# Tuning a minibinder for an Rrf2 family regulator

The target is a bacterial Rrf2 family transcriptional regulator.

Target sequence: MAGILEEKVFVEKVKSIMFDFKVKLSVNARFLYVYFLVTEEKPITHTELSEVTNIKSPVTLRKVIHELERNGLIEVTRLSKGQVYKVL

Starting binder: NKEIDKVEREVEEVLFQVIKLIYAFKKTGAAKKTKKKAKKLRKIAKRLLKKAKKELKKAGKDPKKVKRLKRIVIPIILILQLIRYIIMKAEEAQ

Structure prediction before any mutation:
Amino acid sequence: MAGILEEKVFVEKVKSIMFDFKVKLSVNARFLYVYFLVTEEKPITHTELSEVTNIKSPVTLRKVIHELERNGLIEVTRLSKGQVYKVL
Amino acid sequence: NKEIDKVEREVEEVLFQVIKLIYAFKKTGAAKKTKKKAKKLRKIAKRLLKKAKKELKKAGKDPKKVKRLKRIVIPIILILQLIRYIIMKAEEAQ
Repeated sequence: MAGILEEKVFVEKVKSIMFDFKVKLSVNARFLYVYFLVTEEKPITHTELSEVTNIKSPVTLRKVIHELERNGLIEVTRLSKGQVYKVL
Repeated sequence: NKEIDKVEREVEEVLFQVIKLIYAFKKTGAAKKTKKKAKKLRKIAKRLLKKAKKELKKAGKDPKKVKRLKRIVIPIILILQLIRYIIMKAEEAQ
């Protein structure tokens, strides 16, 4: 019951970010948005983000994350062993 | 534009299947089954990428078709990235 409704909302959010180009987001930003949607808000390190995106530059990785923050798409909470990226 | 419409629908379906596979793996931990299904979806996504690139060549300089096809290619690339992720996670669990 709850899983079915949640899945439909999830699918619509993914379809929106993947296919709606009105918001100017890089390919890497769209990937991270979907990644954050499916990781269930567990703490994530910058090393893990680098591995899943294949972005080696910390500066570039931070710029990609900033694209999402700037557009009001995520909220970042800093913890001692990583960050939680909540999709809004 | 029946072919472009078909490719777009197939891309949306593959994305849906990839997301369901990720959730199923998180629930079950069935690494072998997940990896097998992910590789099958990868083959389909690569075929769709080839189809989309072929349609892009056929579109020539038609700006509406070119814009639409580029917007189909981006999701296919993202699907392939998600598949790489789930294969990596399944292999780590083995």

Every structure and binding outcome here is a computer prediction, not a measurement.

## 1. Glu12Tyr and Lys26Ser

What happens when Glu12Tyr and Lys26Ser remove two charges from the binder's first helix? Computed binding goes down relative to the starting design, our baseline. There, Glu12 forms a salt bridge with target Lys15, and Lys26 hydrogen-bonds to the backbone of target Val38. Losing either could matter, but the mutant cannot be placed reliably.

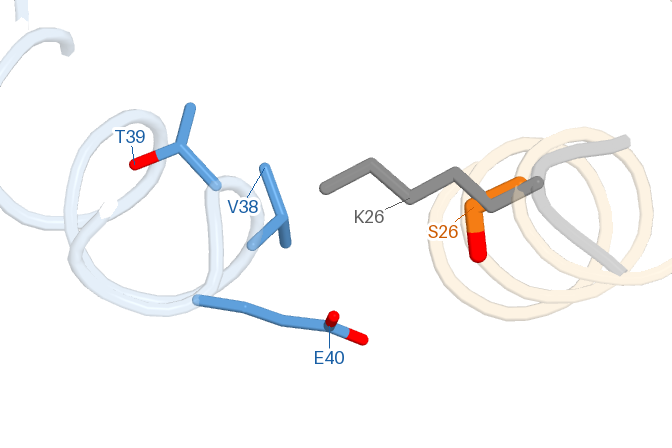
Lys26Ser overlaid on the baseline pose near target Val38, Thr39 and Glu40, with the old side chain gray, the new orange and target residues blue. Here and below, any dashes link polar atoms that lie close in one sampled model; only those that persist from model to model count as bonds in the text.

## 2. Leu15Glu and Leu78Ala

How does the binder respond to Leu15Glu with Leu78Ala? Predicted binding holds steady, so the baseline stays. Both leucines touch target Met18, and Leu78, on the third helix, also reaches target Val27, Arg30 and Phe31. Their replacements meet target Phe19 instead, while new contacts from binder Ile19 may compensate.

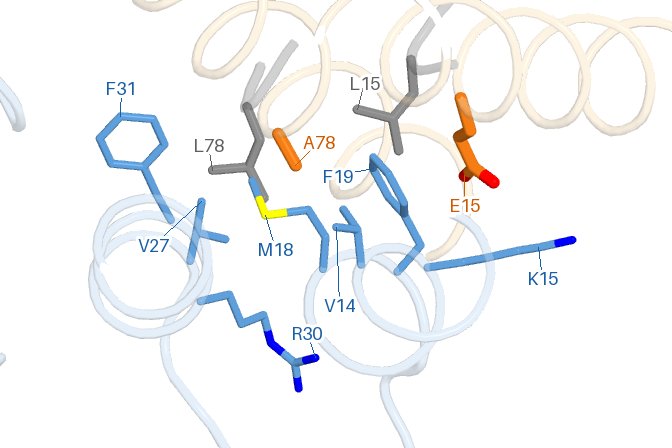
Leu15Glu and Leu78Ala around target Met18, Phe19 and Phe31.

## 3. Val7Leu and Pro75Gln

What do Val7Leu and Pro75Gln do together? Computed binding scarcely moves, and neither is kept. Binder position 7 makes no lasting contact either way. Position 75 shifts from target Met18 and Phe19 to Phe19 and Phe21, plausibly an even trade.

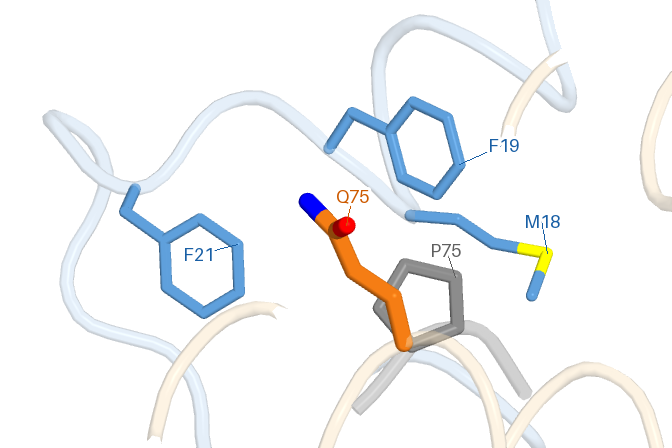
Pro75Gln beside target Met18, Phe19 and Phe21.

## 4. Ile22Trp and Arg71Lys

What about pairing Ile22Trp with Arg71Lys? The prediction is essentially unchanged, and the baseline stands. The tryptophan keeps target Val38 and adds Phe10, while the lysine rests on target Phe21 as arginine does. Losses elsewhere, including binder Lys26's hydrogen bond, may cancel the added packing.

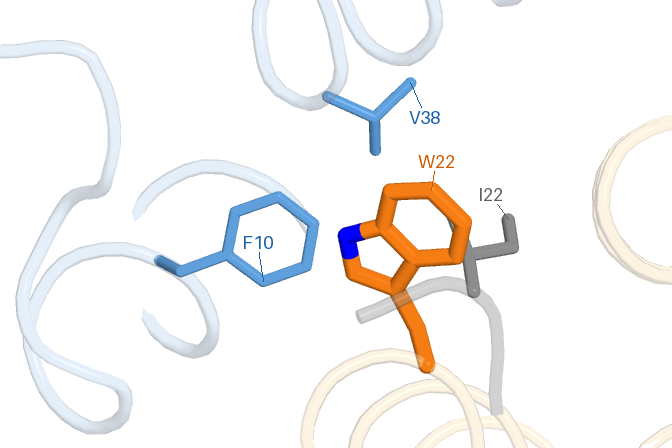
Ile22Trp with target Phe10 and Val38.

## 5. Val11Trp and Glu12Leu

Which way do Val11Trp and Glu12Leu move binding? They are predicted to diminish it and are dropped. Baseline Val11 only grazes target Phe19, and the mutant's placement is uncertain. As in the first mutant, the charge that pairs with target Lys15 is gone, a possible shared cause.

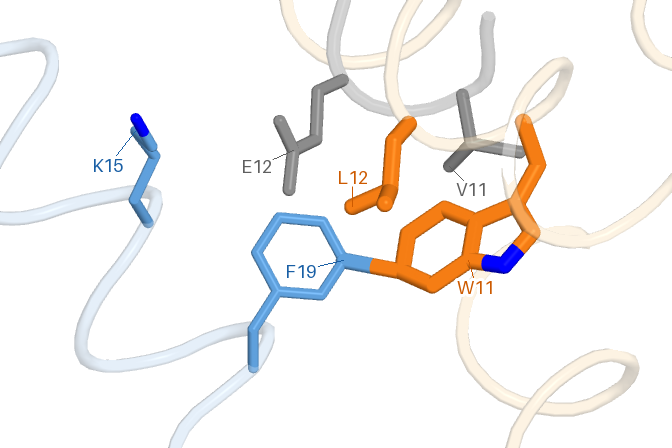
Val11Trp and Glu12Leu near target Lys15 and Phe19.

## 6. Tyr23Gln and Gln81Asp

Do the smaller side chains of Tyr23Gln and Gln81Asp change anything? Computed binding stays level, so neither carries forward. Position 23 loses most of its contact with target Phe10, while position 81 still meets target Phe31. That tyrosine packing seems dispensable in this setting.

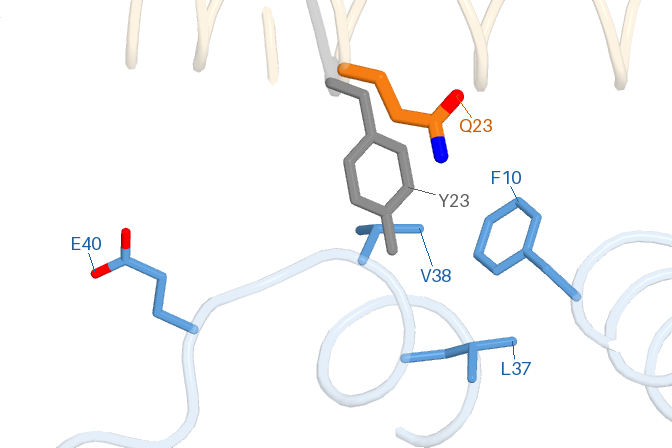
Tyr23Gln near target Phe10, Leu37 and Val38.

## 7. Phe16Glu and Leu78Ala

What follows from Phe16Glu combined with Leu78Ala? Computed binding goes up sharply, making this the baseline. Glu16 retains the phenylalanine's contact with target Val11 and adds a salt bridge to target Lys15. Ala78 keeps only target Met18. The new charge pair is an appealing explanation, since the earlier Leu78Ala mutant shows no gain, but neither edit is tested alone.

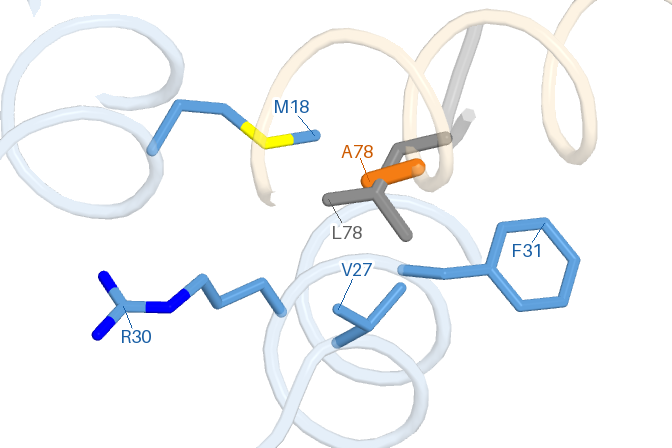
Leu78Ala facing target Met18, Val27, Arg30 and Phe31.

## 8. Glu16Arg and Arg71Val

How does this baseline take Glu16Arg and Arg71Val? The pair is predicted to diminish binding greatly and is discarded. No dependable pose emerges, but arginine would put a positive charge beside target Lys15 in place of a salt bridge. The short valine might also miss target Phe21.

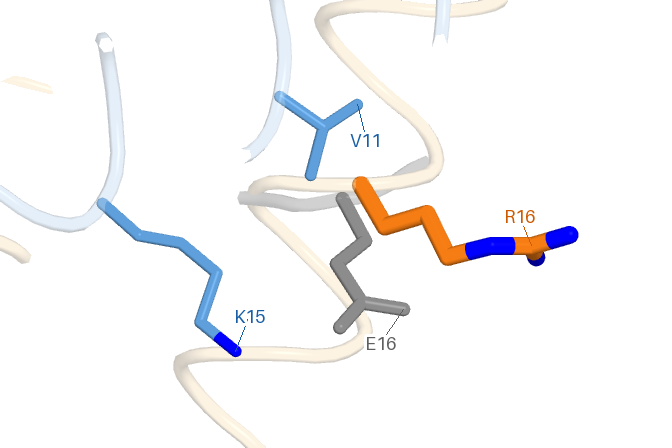
Glu16Arg beside target Val11 and Lys15.

## 9. Ala78Phe and Gln81Leu

What if Ala78Phe and Gln81Leu make the third helix more hydrophobic? Computed binding goes down steeply, and both are rejected. Phe78 adds target Phe31 to its Met18 contact, but Leu81 cannot make glutamine's hydrogen bond to target Asn28. The lost bond or the ring's bulk could be responsible.

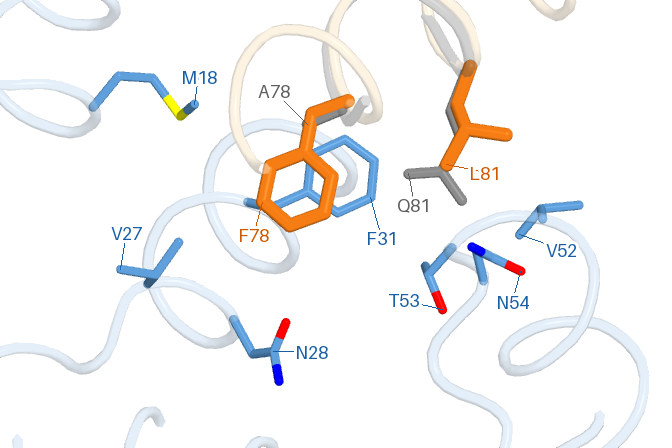
Ala78Phe and Gln81Leu near target Met18, Asn28 and Phe31, with the old binder overlaid on the new pose.

## 10. Arg71Lys and Pro75Arg

Where do Arg71Lys and Pro75Arg lead? Predicted binding falls far below the baseline, which stays. Lys71 still touches target Phe21, but binder positions 74 and 75 both lose that ring. Since an earlier mutant tolerates Arg71Lys, the likelier cause is a long, charged side chain replacing compact proline at an aromatic patch.

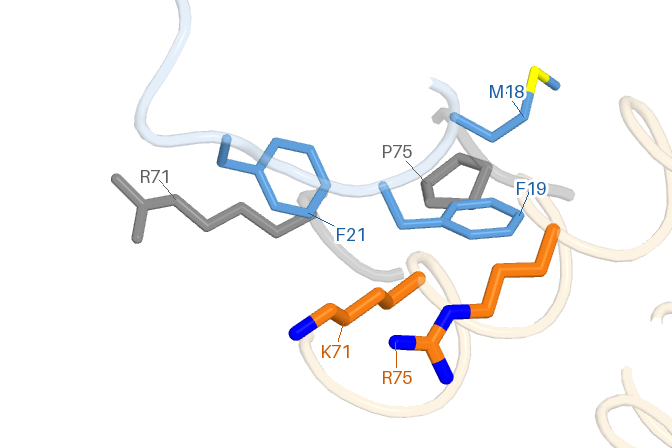
Arg71Lys and Pro75Arg by target Met18, Phe19 and Phe21.

## 11. Ile22Leu and Lys26Val

How do Ile22Leu and Lys26Val fare? They are predicted to boost binding and join the baseline. Leu22 reaches target Phe10 as well as Val38, and Val26 exchanges lysine's hydrogen bond for contact with target Met1. Binder Tyr23 and Gln81 also gain hydrogen bonds to the target backbone, so both nonpolar and polar contacts may contribute.

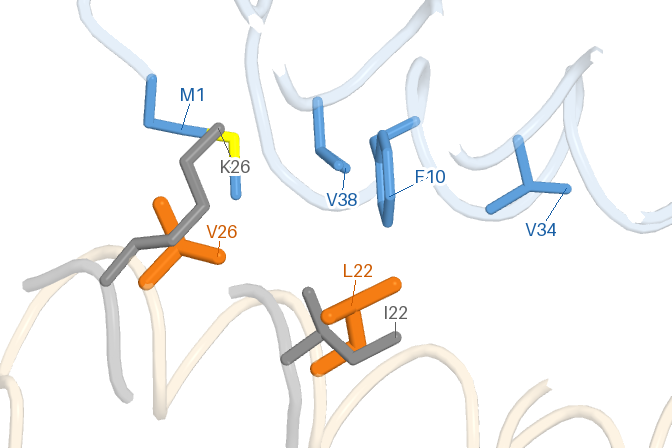
Ile22Leu and Lys26Val among target Met1, Phe10, Val34 and Val38.

## 12. Tyr23Phe and Tyr85Trp

What comes of the aromatic swaps Tyr23Phe and Tyr85Trp? Computed binding goes down markedly, so both tyrosines stay. Phe23 preserves the ring's packing but lacks the hydroxyl for bonding to the backbone of target Leu5 and Glu7. Those bonds are absent at the start, which may explain why Tyr23Gln is tolerated there. Trp85 could also contribute, as it leaves target Val52 for Val38 and Thr39.

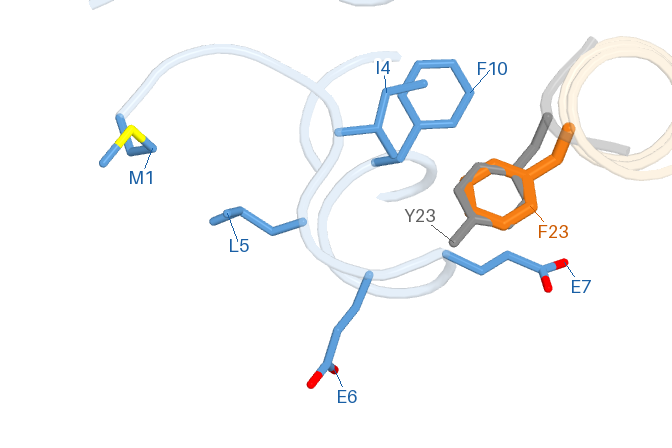
Tyr23Phe against target Leu5, Glu6, Glu7 and Phe10.

## 13. Leu15Gly and Ile74Asp

What is the effect of Leu15Gly with Ile74Asp? Predicted binding drops heavily, and the mutant is set aside. Glycine gives up most of leucine's packing against target Lys15, Met18 and Phe19. Asp74 keeps target Val27 but loses Phe21 and Arg30, and its charge probably suits this largely nonpolar spot poorly.

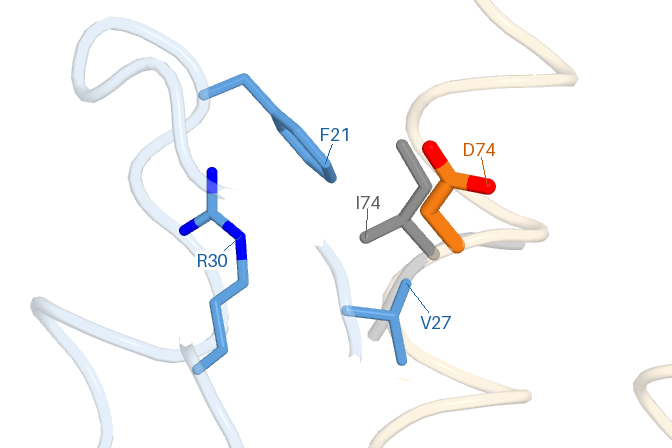
Ile74Asp near target Phe21, Val27 and Arg30.

## 14. Ile19Tyr and Gln81Leu

And Ile19Tyr together with Gln81Leu? These edits are predicted to diminish binding strongly and are not kept. Position 19 trades target Phe10 for Lys15, and binder Glu16 loses its salt bridge, perhaps displaced by the ring. Leu81 also forfeits hydrogen bonds to target Asn28 and the Thr53 backbone.

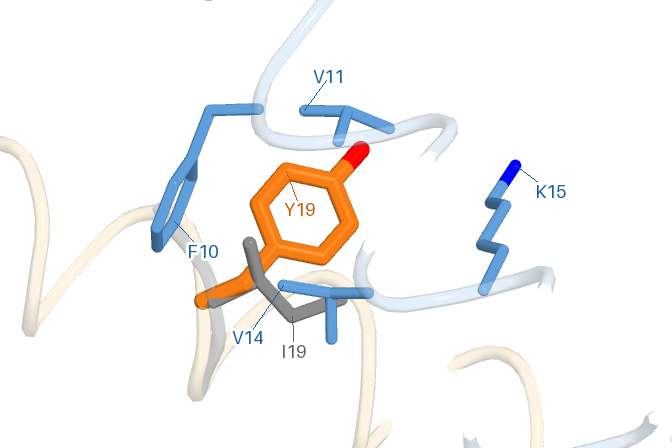
Ile19Tyr among target Phe10, Val11, Val14 and Lys15.

## 15. Leu15Gly and Ala78Leu

What happens when Leu15Gly accompanies Ala78Leu? Computed binding goes up, and the mutant becomes the baseline. Gly15 merely brushes target Met18, but the restored Leu78 covers target Met18, Arg30 and Phe31, and binder Ile19 now reaches Met18 too. Positions 15 and 78 may share limited room around that methionine. The result also points toward Ile74Asp as the main liability in mutant 13.

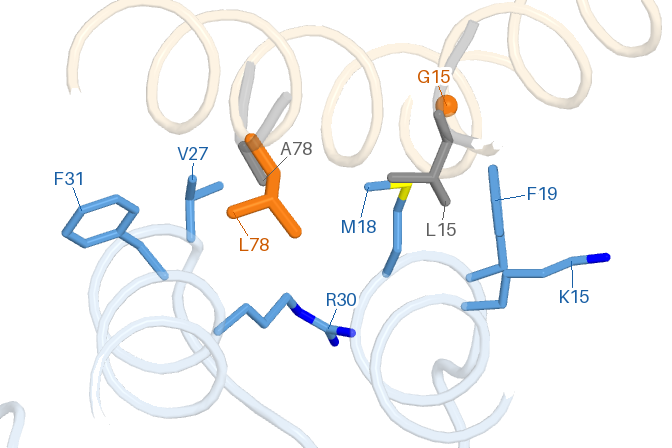
Leu15Gly and Ala78Leu around target Met18, Phe19, Arg30 and Phe31.

## 16. Pro75Ala and Ile77Val

How does trimming two side chains through Pro75Ala and Ile77Val play out? Computed binding goes down substantially, leaving the baseline in place. Ala75 retains target Phe19 but loses Met18 and Phe21, and Val77 hardly reaches target Val27. New packing by neighboring binder residues apparently cannot make up the difference.

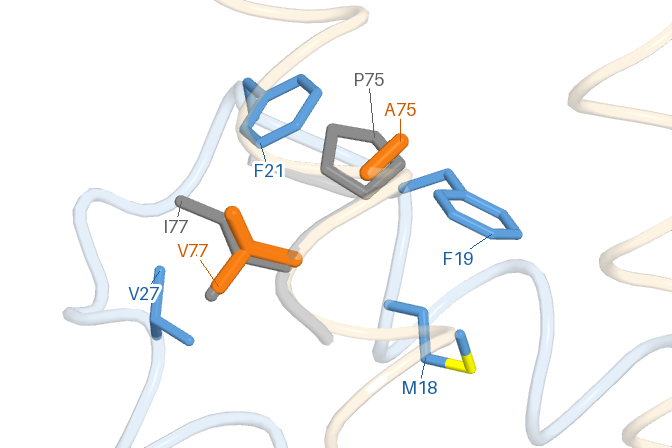
Pro75Ala and Ile77Val beside target Met18, Phe19, Phe21 and Val27.

## What this target wants from a binder

The best design carries Leu15Gly, Phe16Glu, Ile22Leu and Lys26Val, and is predicted to bind far better than the start.

Final binder: NKEIDKVEREVEEVGEQVIKLLYAFVKTGAAKKTKKKAKKLRKIAKRLLKKAKKELKKAGKDPKKVKRLKRIVIPIILILQLIRYIIMKAEEAQ

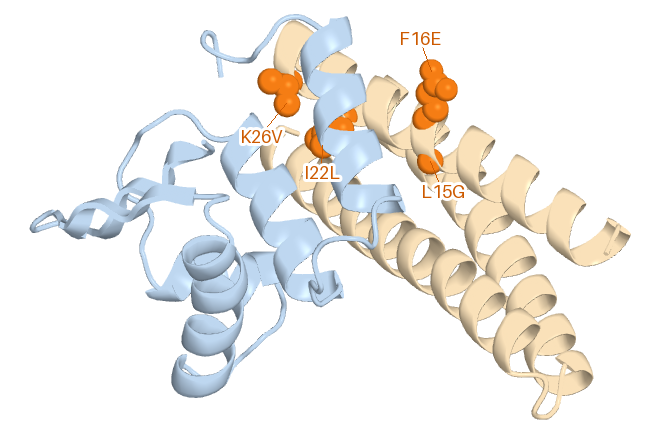
The final complex, with the target pale blue, the binder pale orange and side chains that differ from the start as orange spheres.

The predictions favor two helices presenting well-fitted nonpolar side chains. On the first, binder Ile19, Leu22 and Val26 cover the target surface around Phe10, Val14, Val38 and Met1. On the third, binder Ile74, Pro75, Ile77 and Leu78 cover target Met18, Phe19, Phe21, Val27 and Phe31, while binder Tyr85 extends to target Tyr35 and Val52. The better designs have leucine at either binder position 15 or 78 and a small residue at the other.

The favored polar contacts are specific: glutamates at binder positions 12 and 16 near target Lys15, a tyrosine at 23 to bond with the target backbone, and a glutamine at 81 for target Asn28.

Because the edits come in pairs, individual warnings remain inferences. Still, the predictions argue against positive charge at binder position 16 or 75, negative charge at 74, aromatic bulk at 19 or 78, leucine at 81, and shrinking 75 and 77 together.